# Designing a minibinder for the bacterial sulfur carrier protein CysO

Target sequence: MAKILIPTPLRHFVNGQDAVEIAGATVGECLEKLTTDFGDLRKNLFNDEGKLRSFVNVYLNDEDIRYLDKTATAAGDRDTISIVPSIAGGR

Starting binder, 85 residues: QNPYYRYIKKVEFSEENEPESPEDLYFFVKFLLGMFEVKSEEAKALKDRILKIIEERLKGASLSELKEIKKELIPMIKEFLALVQ

Backbone model:
């Protein structure tokens, strides 16, 4: 299972947890499974078209998935997924 | 390697990088401001003013109103980030 770190402002959507373990083959699958169980969290991360909002940035371990395979990036055991707000042009 | 360091240094809204909609701006501001612990009355008051703007003025905002709201919010958000650093 991958561990998804939940940033402080979103923890109340997941029963106060600072991390949630999710089994998924990709970062995208992990995020879909997480937000299927927590509909209000989903609204914060995904738009009505089912795409990640432009300001939602996702890291696999310490690498920005925009520089990997984006949501198709493979995820598995011992991986950590971090969700953060992003300002465009961040490095 | 803390991914949050990037947010400490810059908050900019530009046509290339701005949230796509009033809804995106609303959720972005709430998400960003919530990332930081607020320990001073000045930071708390500023956060409350920013939140009041997005709660009251984004509803039904026209495109031109959205641009004006962003222009007002940018310096307020920058000030907030400096206070909570």
């Amino acid at each position: 299972m991958a561990k998804i770190l939940i940033p402080t402002p979103l923890r109340h959507f997941v029963n106060g947890q600072d991390a949630v373990e999710i089994a998924g083959a990709t970062v995208g699958e992990c995020l879909e499974k997480l937000t299927t169980d927590f509909g209000d969290l989903r609204k914060n991360l995904f738009n009505d078209e089912g795409k990640l909002r432009s300001f939602v940035n996702v890291y696999l371990n310490d690498e920005d998935i925009r520089y990997l395979d984006k949501t198709a990036t493979a995820a598995g055991d011992r991986d950590t997924i971090s969700i953060v707000p992003s300002i465009a042009g961040g490095r | 390697q803390n991914p949050y360091y990037r947010y400490i240094k810059k908050v900019e809204f530009s046509e290339e990088n701005e949230p796509e909609s009033p809804e995106d701006l609303y959720f972005f501001v709430k998400f960003l401001l919530g990332m930081f612990e607020v320990k001073s009355e000045e930071a708390k008051a500023l956060k409350d003013r920013i939140l009041k703007i997005i709660e009251e003025r984004l509803k039904g905002a026209s495109l031109s109103e959205l641009k004006e709201i962003k222009k007002e919010l940018i310096p307020m958000i920058k000030e907030f980030l400096a206070l909570v650093q």

Every structure and binding verdict here comes from computation, not experiment.

## Design 1: Y4F

How does Y4F affect recognition of the target, taking the starting binder as the reference?

Predicted recognition is essentially unchanged. In a binder loop, Tyr4 touches the target's Val84, while Phe4, lacking the hydroxyl, also reaches Leu5, Ile6, Pro7 and Ser82. The wider contact brings no clear benefit, so the reference stays.

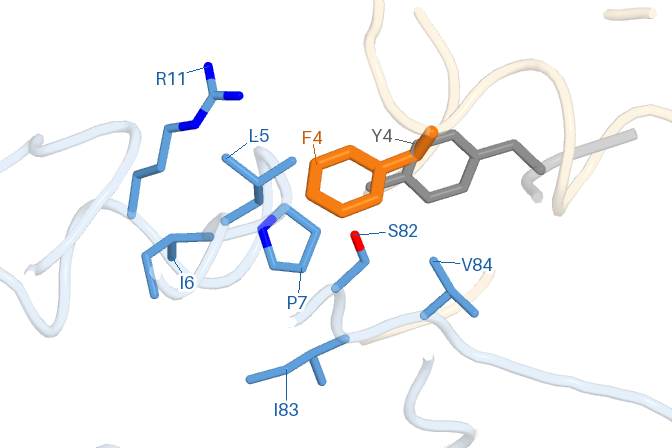
Y4F near the target's Leu5, Pro7 and Val84, with the old side chain gray, the new one orange and target residues blue. The close-ups each come from a single predicted structure, whose polar contacts are dashed; a bond that most other predictions lack is treated as absent in the text.

## Design 2: P19I and F27Y

Is the P19I/F27Y variant predicted to bind more strongly?

Yes, it appears to. The binder's loop residue Pro19 has no lasting contact, whereas Ile19 meets the target's Ile87, a natural hydrophobic partner. On binder helix 2, Tyr27 keeps Phe27's contacts with the target's Asn44, Arg53 and Phe55 and adds Lys43. Either substitution could be responsible, and both enter the reference.

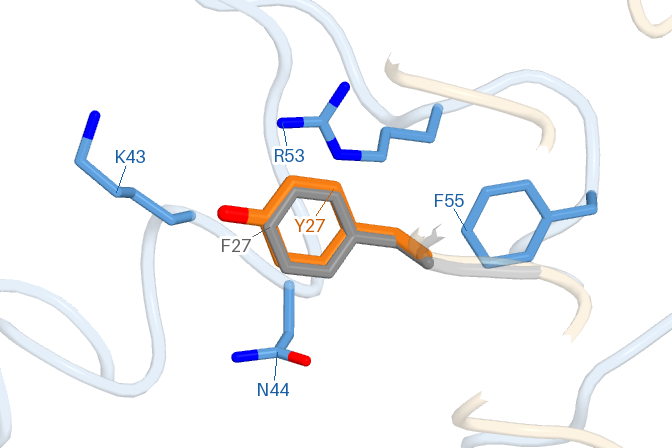
F27Y beside the target's Lys43, Asn44, Arg53 and Phe55.

## Design 3: Y27F and F31M

True or false: the Y27F/F31M variant is predicted to bind less tightly than the reference.

True. Binder position 27 keeps its partners, but Met31 on helix 2 loses Phe31's contacts with the target's Pro7, Ile83 and Val84. A flexible chain may fill this hydrophobic patch less well than a ring, though the substitutions are not separated. The reference stands.

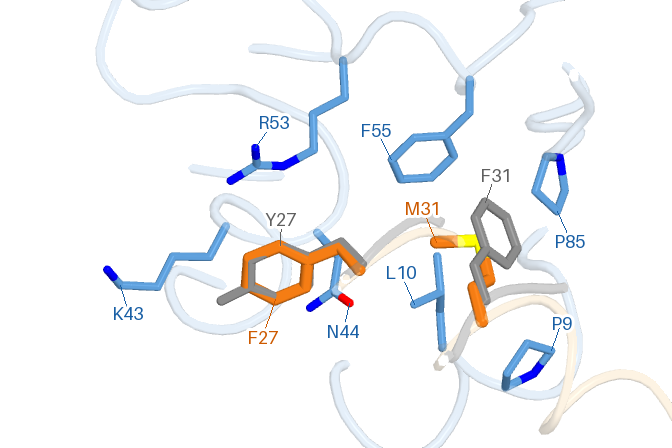
F31M and Y27F among the target's Pro9, Leu10, Arg53 and Phe55.

## Design 4: F28D

What does F28D do to recognition?

Predicted recognition suffers greatly. Phe28 on binder helix 2 rests against the target's Phe55 and Ile87, and with Asp28 the complex cannot be placed reliably. A negative charge probably suits this nonpolar surface poorly. The substitution is dropped.

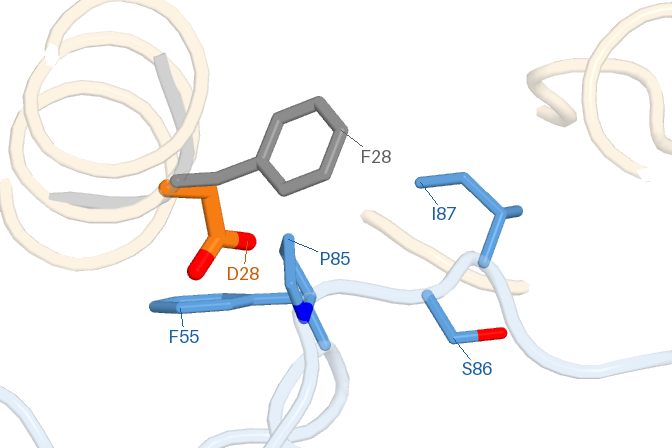
F28D laid onto the earlier design's pose, near the target's Phe55 and Ile87.

## Design 5: E23D and F31V

Is the E23D/F31V variant expected to bind more strongly?

No, predicted binding is weaker. On binder helix 2, Asp23 preserves Glu23's salt bridge to the target's Arg53 but no longer nestles against it. Val31 retains only the target's Pro85 from Phe31's broad patch, making the smaller side chain a likely contributor. Neither substitution is kept.

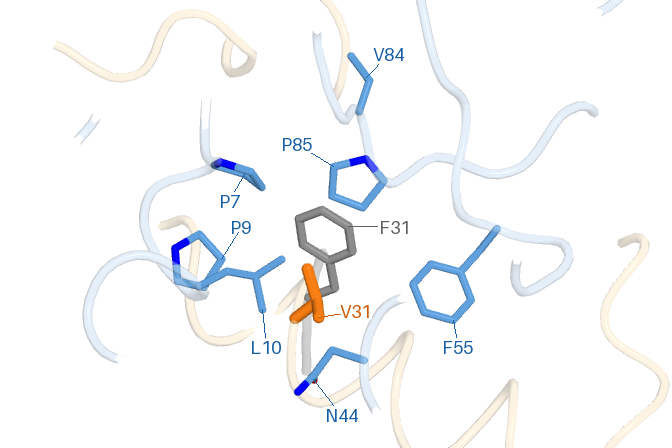
F31V facing the target's Pro7, Pro9, Leu10, Phe55 and Pro85.

## Design 6: N17Q and Y27D

True or false: the N17Q/Y27D variant binds less tightly in the prediction.

True. The binder's Gln17 sits closer to the target's Ile87 than Asn17 does. Asp27 gives up Tyr27's contacts with the target's Lys43 and Asn44 and forms a salt bridge with Arg53, while the binder's Glu23 loses its own. The new bridge may simply displace the old. The reference is unchanged.

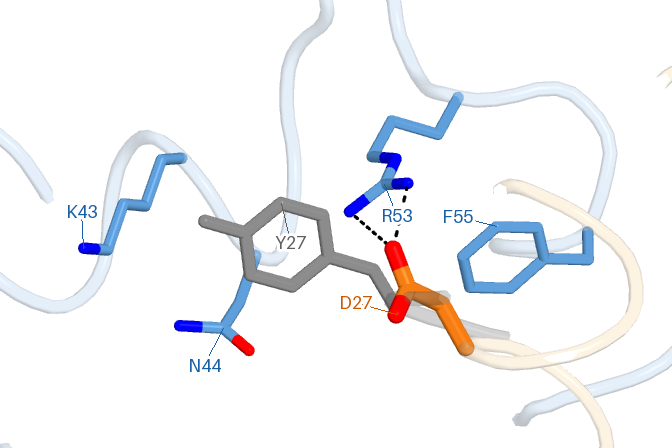
Y27D beside the target's Lys43, Asn44, Arg53 and Phe55.

## Design 7: E18D and F31Y

How do E18D and F31Y affect recognition?

It looks much the same in the prediction. The binder's loop position 18 only grazes the target either way. Tyr31 keeps the target's Pro7, Pro9, Leu10 and Pro85 but loses Phe55, Ile83 and Val84. New hydrogen bonds from the binder's Asp24 to the target's Ser54 may compensate. The reference stays.

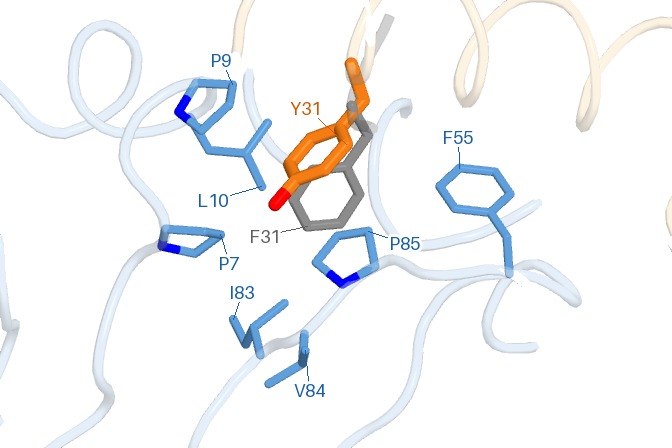
F31Y near the target's Pro7, Pro9, Leu10 and Pro85.

## Design 8: E23Q

Is the E23Q variant predicted to bind more strongly?

No, it appears comparable. The binder's neutral Gln23 trades Glu23's salt bridge with the target's Arg53 for a hydrogen bond, and removes a like-charge encounter with the target's Asp48. These effects plausibly cancel, and the reference keeps Glu23.

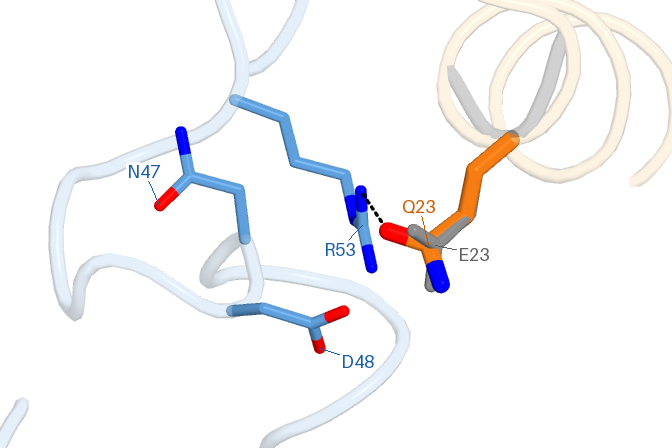
E23Q near the target's Asn47, Asp48 and Arg53.

## Design 9: D24F and M35Y

True or false: the D24F/M35Y variant is expected to bind less tightly than the reference.

True, by a wide margin, and its position on the target is uncertain. On binder helix 2, Asp24 ordinarily forms a salt bridge with the target's Arg53, and Met35 lies against Pro7, Pro9 and Pro85. Lost charge pairing, crowding by the new rings, or both could be responsible. Both substitutions are discarded.

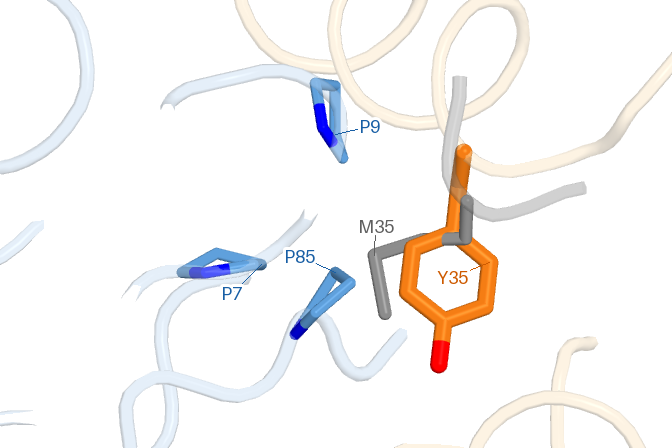
M35Y beside the target's Pro7, Pro9 and Pro85.

## Design 10: I19N

What effect does I19N have on recognition?

Predicted recognition suffers. The binder's Ile19 touches the target's Ile87, but polar Asn19 finds no consistent partner. This suggests that a hydrophobic side chain here contributes to the gain in design 2. Ile19 stays.

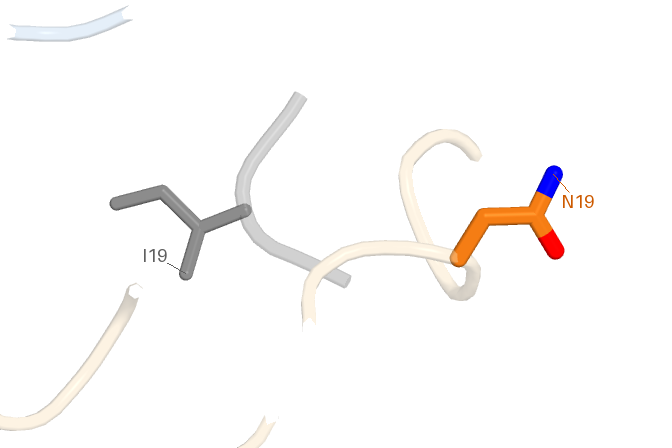
I19N, with the old binder laid onto the new pose and no target residue close enough to draw.

## Design 11: K10H and Y27L

Is the K10H/Y27L variant predicted to bind more strongly?

Yes, it appears to. On binder helix 1, His10 brushes the target's Gly90, where Lys10 has no stable contact. Leu27 loses the target's Lys43 but keeps Asn44, Arg53 and Phe55, so a ring seems unnecessary here. The binder's Asp24 and Leu32 also gain contact with the target's Phe55 and Pro85, respectively. Both substitutions join the reference, their separate effects unknown.

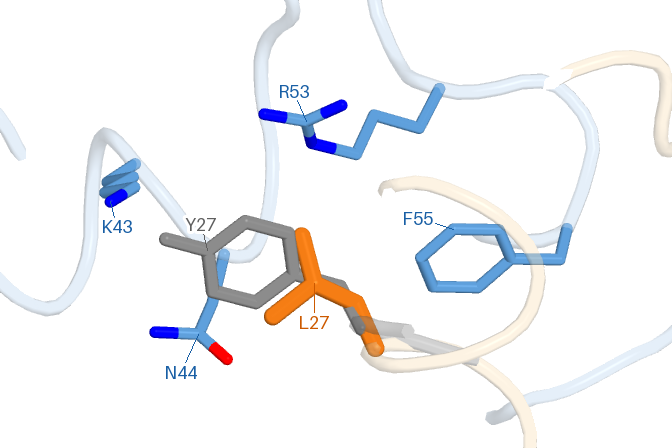
Y27L beside the target's Lys43, Asn44, Arg53 and Phe55.

## Design 12: V11L and F31L

True or false: the V11L/F31L variant binds less tightly in the prediction.

True. The binder's loop position 11 stays at the fringe of the interface. Leu31, like Met31 earlier, loses Phe31's reach to the target's Pro7, Ile83 and Val84, again suggesting that this patch prefers a ring. The reference stands.

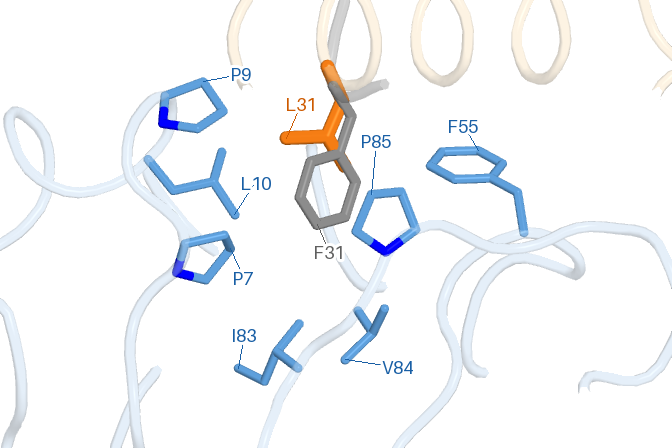
F31L among the target's Pro7, Pro9, Leu10, Phe55 and Pro85.

## Design 13: Y4F

How does Y4F affect recognition when made in the current reference?

Predicted recognition improves. The binder's Tyr4 touches the target's Pro7 and Val84, and Phe4 adds Leu5, Ile6 and Ser82, a largely nonpolar surface. These are the contacts Phe4 makes in design 1, so they do not explain the different outcome; the intervening substitutions may matter. Phe4 is carried forward.

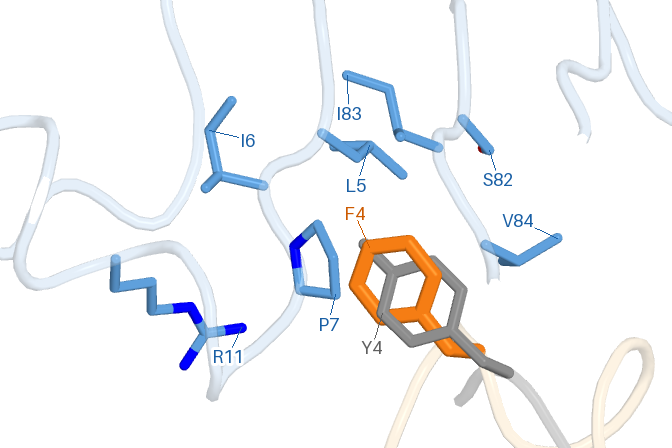
Y4F near the target's Leu5, Ile6, Pro7, Ser82 and Val84.

## Design 14: E12D and F28G

Is the E12D/F28G variant expected to bind more strongly?

Yes, predicted binding is stronger, and the binder settles into a different position. Gly28 gives up Phe28's close fit with the target's Phe55, Pro85 and Ile87. In the binder's loop, Glu12 only skims the target, but Asp12 lies against its Gly90 and Arg91 and hydrogen-bonds to the Arg91 backbone.

The binder's Ser14 also bonds to that backbone, while Glu16 and Asn17 form backbone hydrogen bonds with the target's Gly89. Removing the ring may make room for this grip on the target's C-terminal tail, though neither substitution is tested alone. This design becomes the reference.

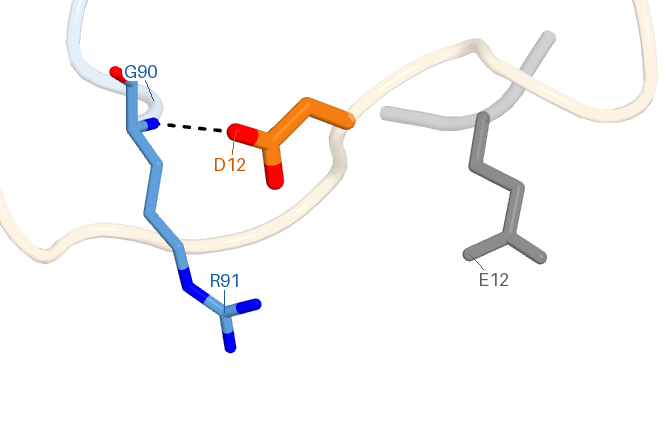
E12D beside the target's Gly90 and Arg91, with the old binder laid onto the new pose.

## Design 15: E18G

True or false: the E18G variant is predicted to bind less tightly than the reference.

True, and markedly so. The binder's Glu18 only grazes the target's Gly89, and Gly18 only grazes Ser54. Yet the binder moves, and its Asp12 loses the target's Gly90 and Arg91. Glycine's flexibility may unsettle the loop holding the tail. Glu18 stays.

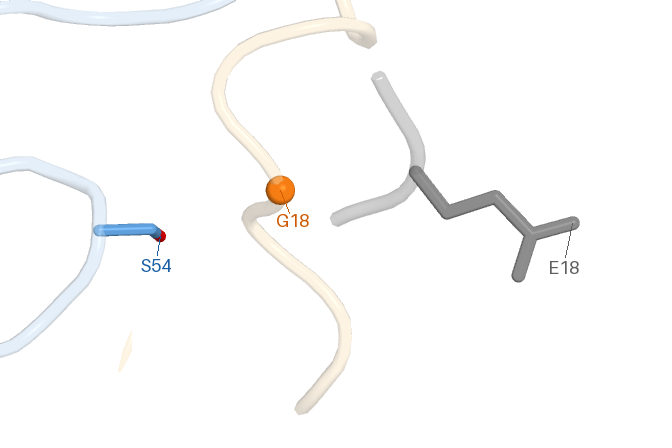
E18G near the target's Ser54.

## Design 16: Y7I

What does Y7I do to recognition?

Predicted recognition falls sharply. On binder helix 1, Tyr7 contacts the target's Tyr59, Ser82 and Val84 and hydrogen-bonds to Asp62 and Ser82. Ile7 keeps Tyr59 and Val84 but has no hydroxyl for those bonds, and the binder repositions. Tyrosine probably serves as an anchor, and it remains in the reference.

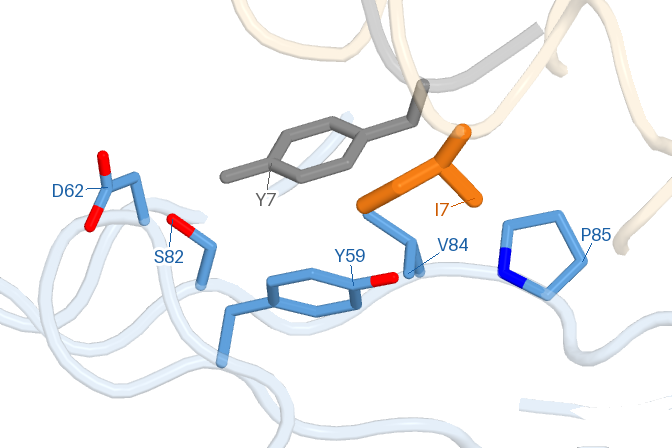
Y7I among the target's Tyr59, Asp62, Ser82 and Val84.

## Design 17: N17D and L32M

Is the N17D/L32M variant predicted to bind more strongly?

No, it appears far weaker. The binder's Asp17 touches the target's Ala88 and Gly89 but lacks Asn17's hydrogen bonds to the Gly89 and Gly90 backbone. On helix 2, Met32 adds the target's Pro85 and Ser86 to Leu32's contact with Ile87. The binder's Asp12 also releases the tail, suggesting that lost bonding outweighs added contact. Neither substitution is kept.

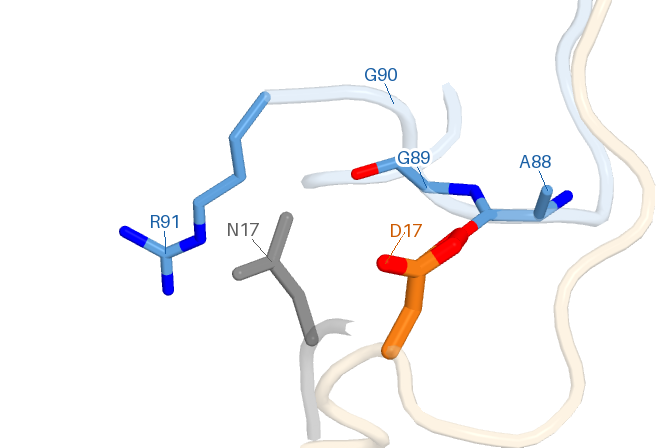
N17D beside the target's Ala88, Gly89, Gly90 and Arg91.

## Design 18: L25W and F31I

True or false: the L25W/F31I variant is expected to bind less tightly than the reference.

True, much less. On binder helix 2, Trp25 presses against the target's Ile87, which Leu25 only brushes. Ile31 gains the target's Pro7 but loses Phe31's contacts with Pro9 and Asn44. The binder's Asp12 and Ser14 lose their bonds to the target's Arg91, and either substitution could be the cause. The reference stays.

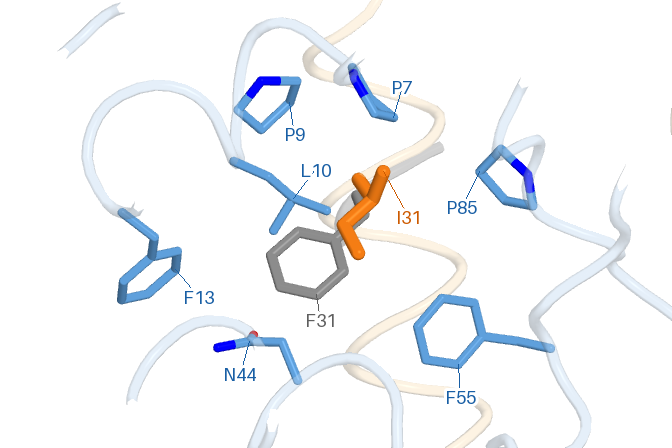
F31I among the target's Pro7, Pro9, Leu10, Phe55 and Pro85.

## Design 19: R6I and L27M

How do R6I and L27M affect recognition?

Predicted recognition suffers badly. Arg6 on binder helix 1 forms a salt bridge with the target's Asp62, whereas Ile6 has no lasting partner. Met27 keeps Leu27's contacts with the target's Arg53 and Phe55 and adds Asn44. The missing bridge is a plausible cause, though the binder's Asp12 and Ser14 also let go of the tail. Both substitutions are dropped.

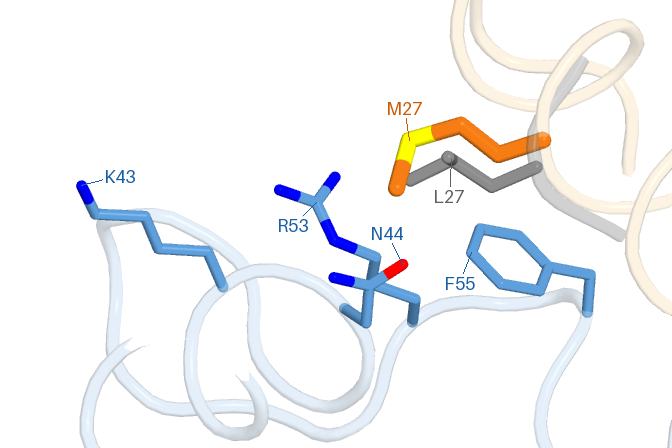
L27M near the target's Asn44, Arg53 and Phe55.

## What the predictions favor

Design 14 is the best overall, carrying Y4F, K10H, E12D, P19I, F27L and F28G relative to the start. Its predicted binding is far better than the starting binder's, and its interface is modelled with confidence.

Final sequence: QNPFYRYIKHVDFSEENEIESPEDLYLGVKFLLGMFEVKSEEAKALKDRILKIIEERLKGASLSELKEIKKELIPMIKEFLALVQ

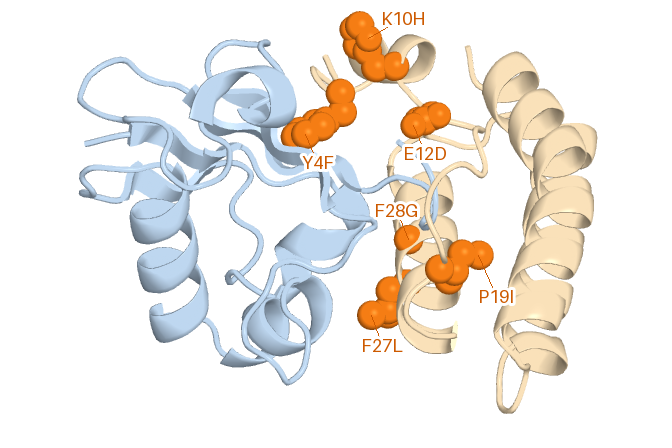
The final complex, with the target pale blue, the binder pale orange and side chains that differ from the start as orange spheres.

The predictions favor nonpolar side chains over the target's hydrophobic face: binder Phe4 near Leu5 and Val84, Leu27 against Phe55, and Phe31 and Met35 over Pro9 and Pro85. Position 31 appears to prefer an aromatic ring, since every design without one fares worse, although each carries a second substitution.

Around this face, they favor matched polar groups: binder Tyr7 bonding to the target's Asp62 and Ser82, Arg6 pairing with Asp62, and Glu23 and Asp24 meeting Arg53, with glutamine tolerated at 23. The target's tail is best held by hydrogen bonds from binder Asp12, Ser14, Glu16 and Asn17, with hydrophobic Ile19 alongside and Gly28 perhaps providing room.

They argue against aspartate at binder position 28, glycine at 18, a polar side chain at 19 and losing the tyrosine at 7. Above all, they disfavor loosening the hold on the tail, even in exchange for new contacts elsewhere.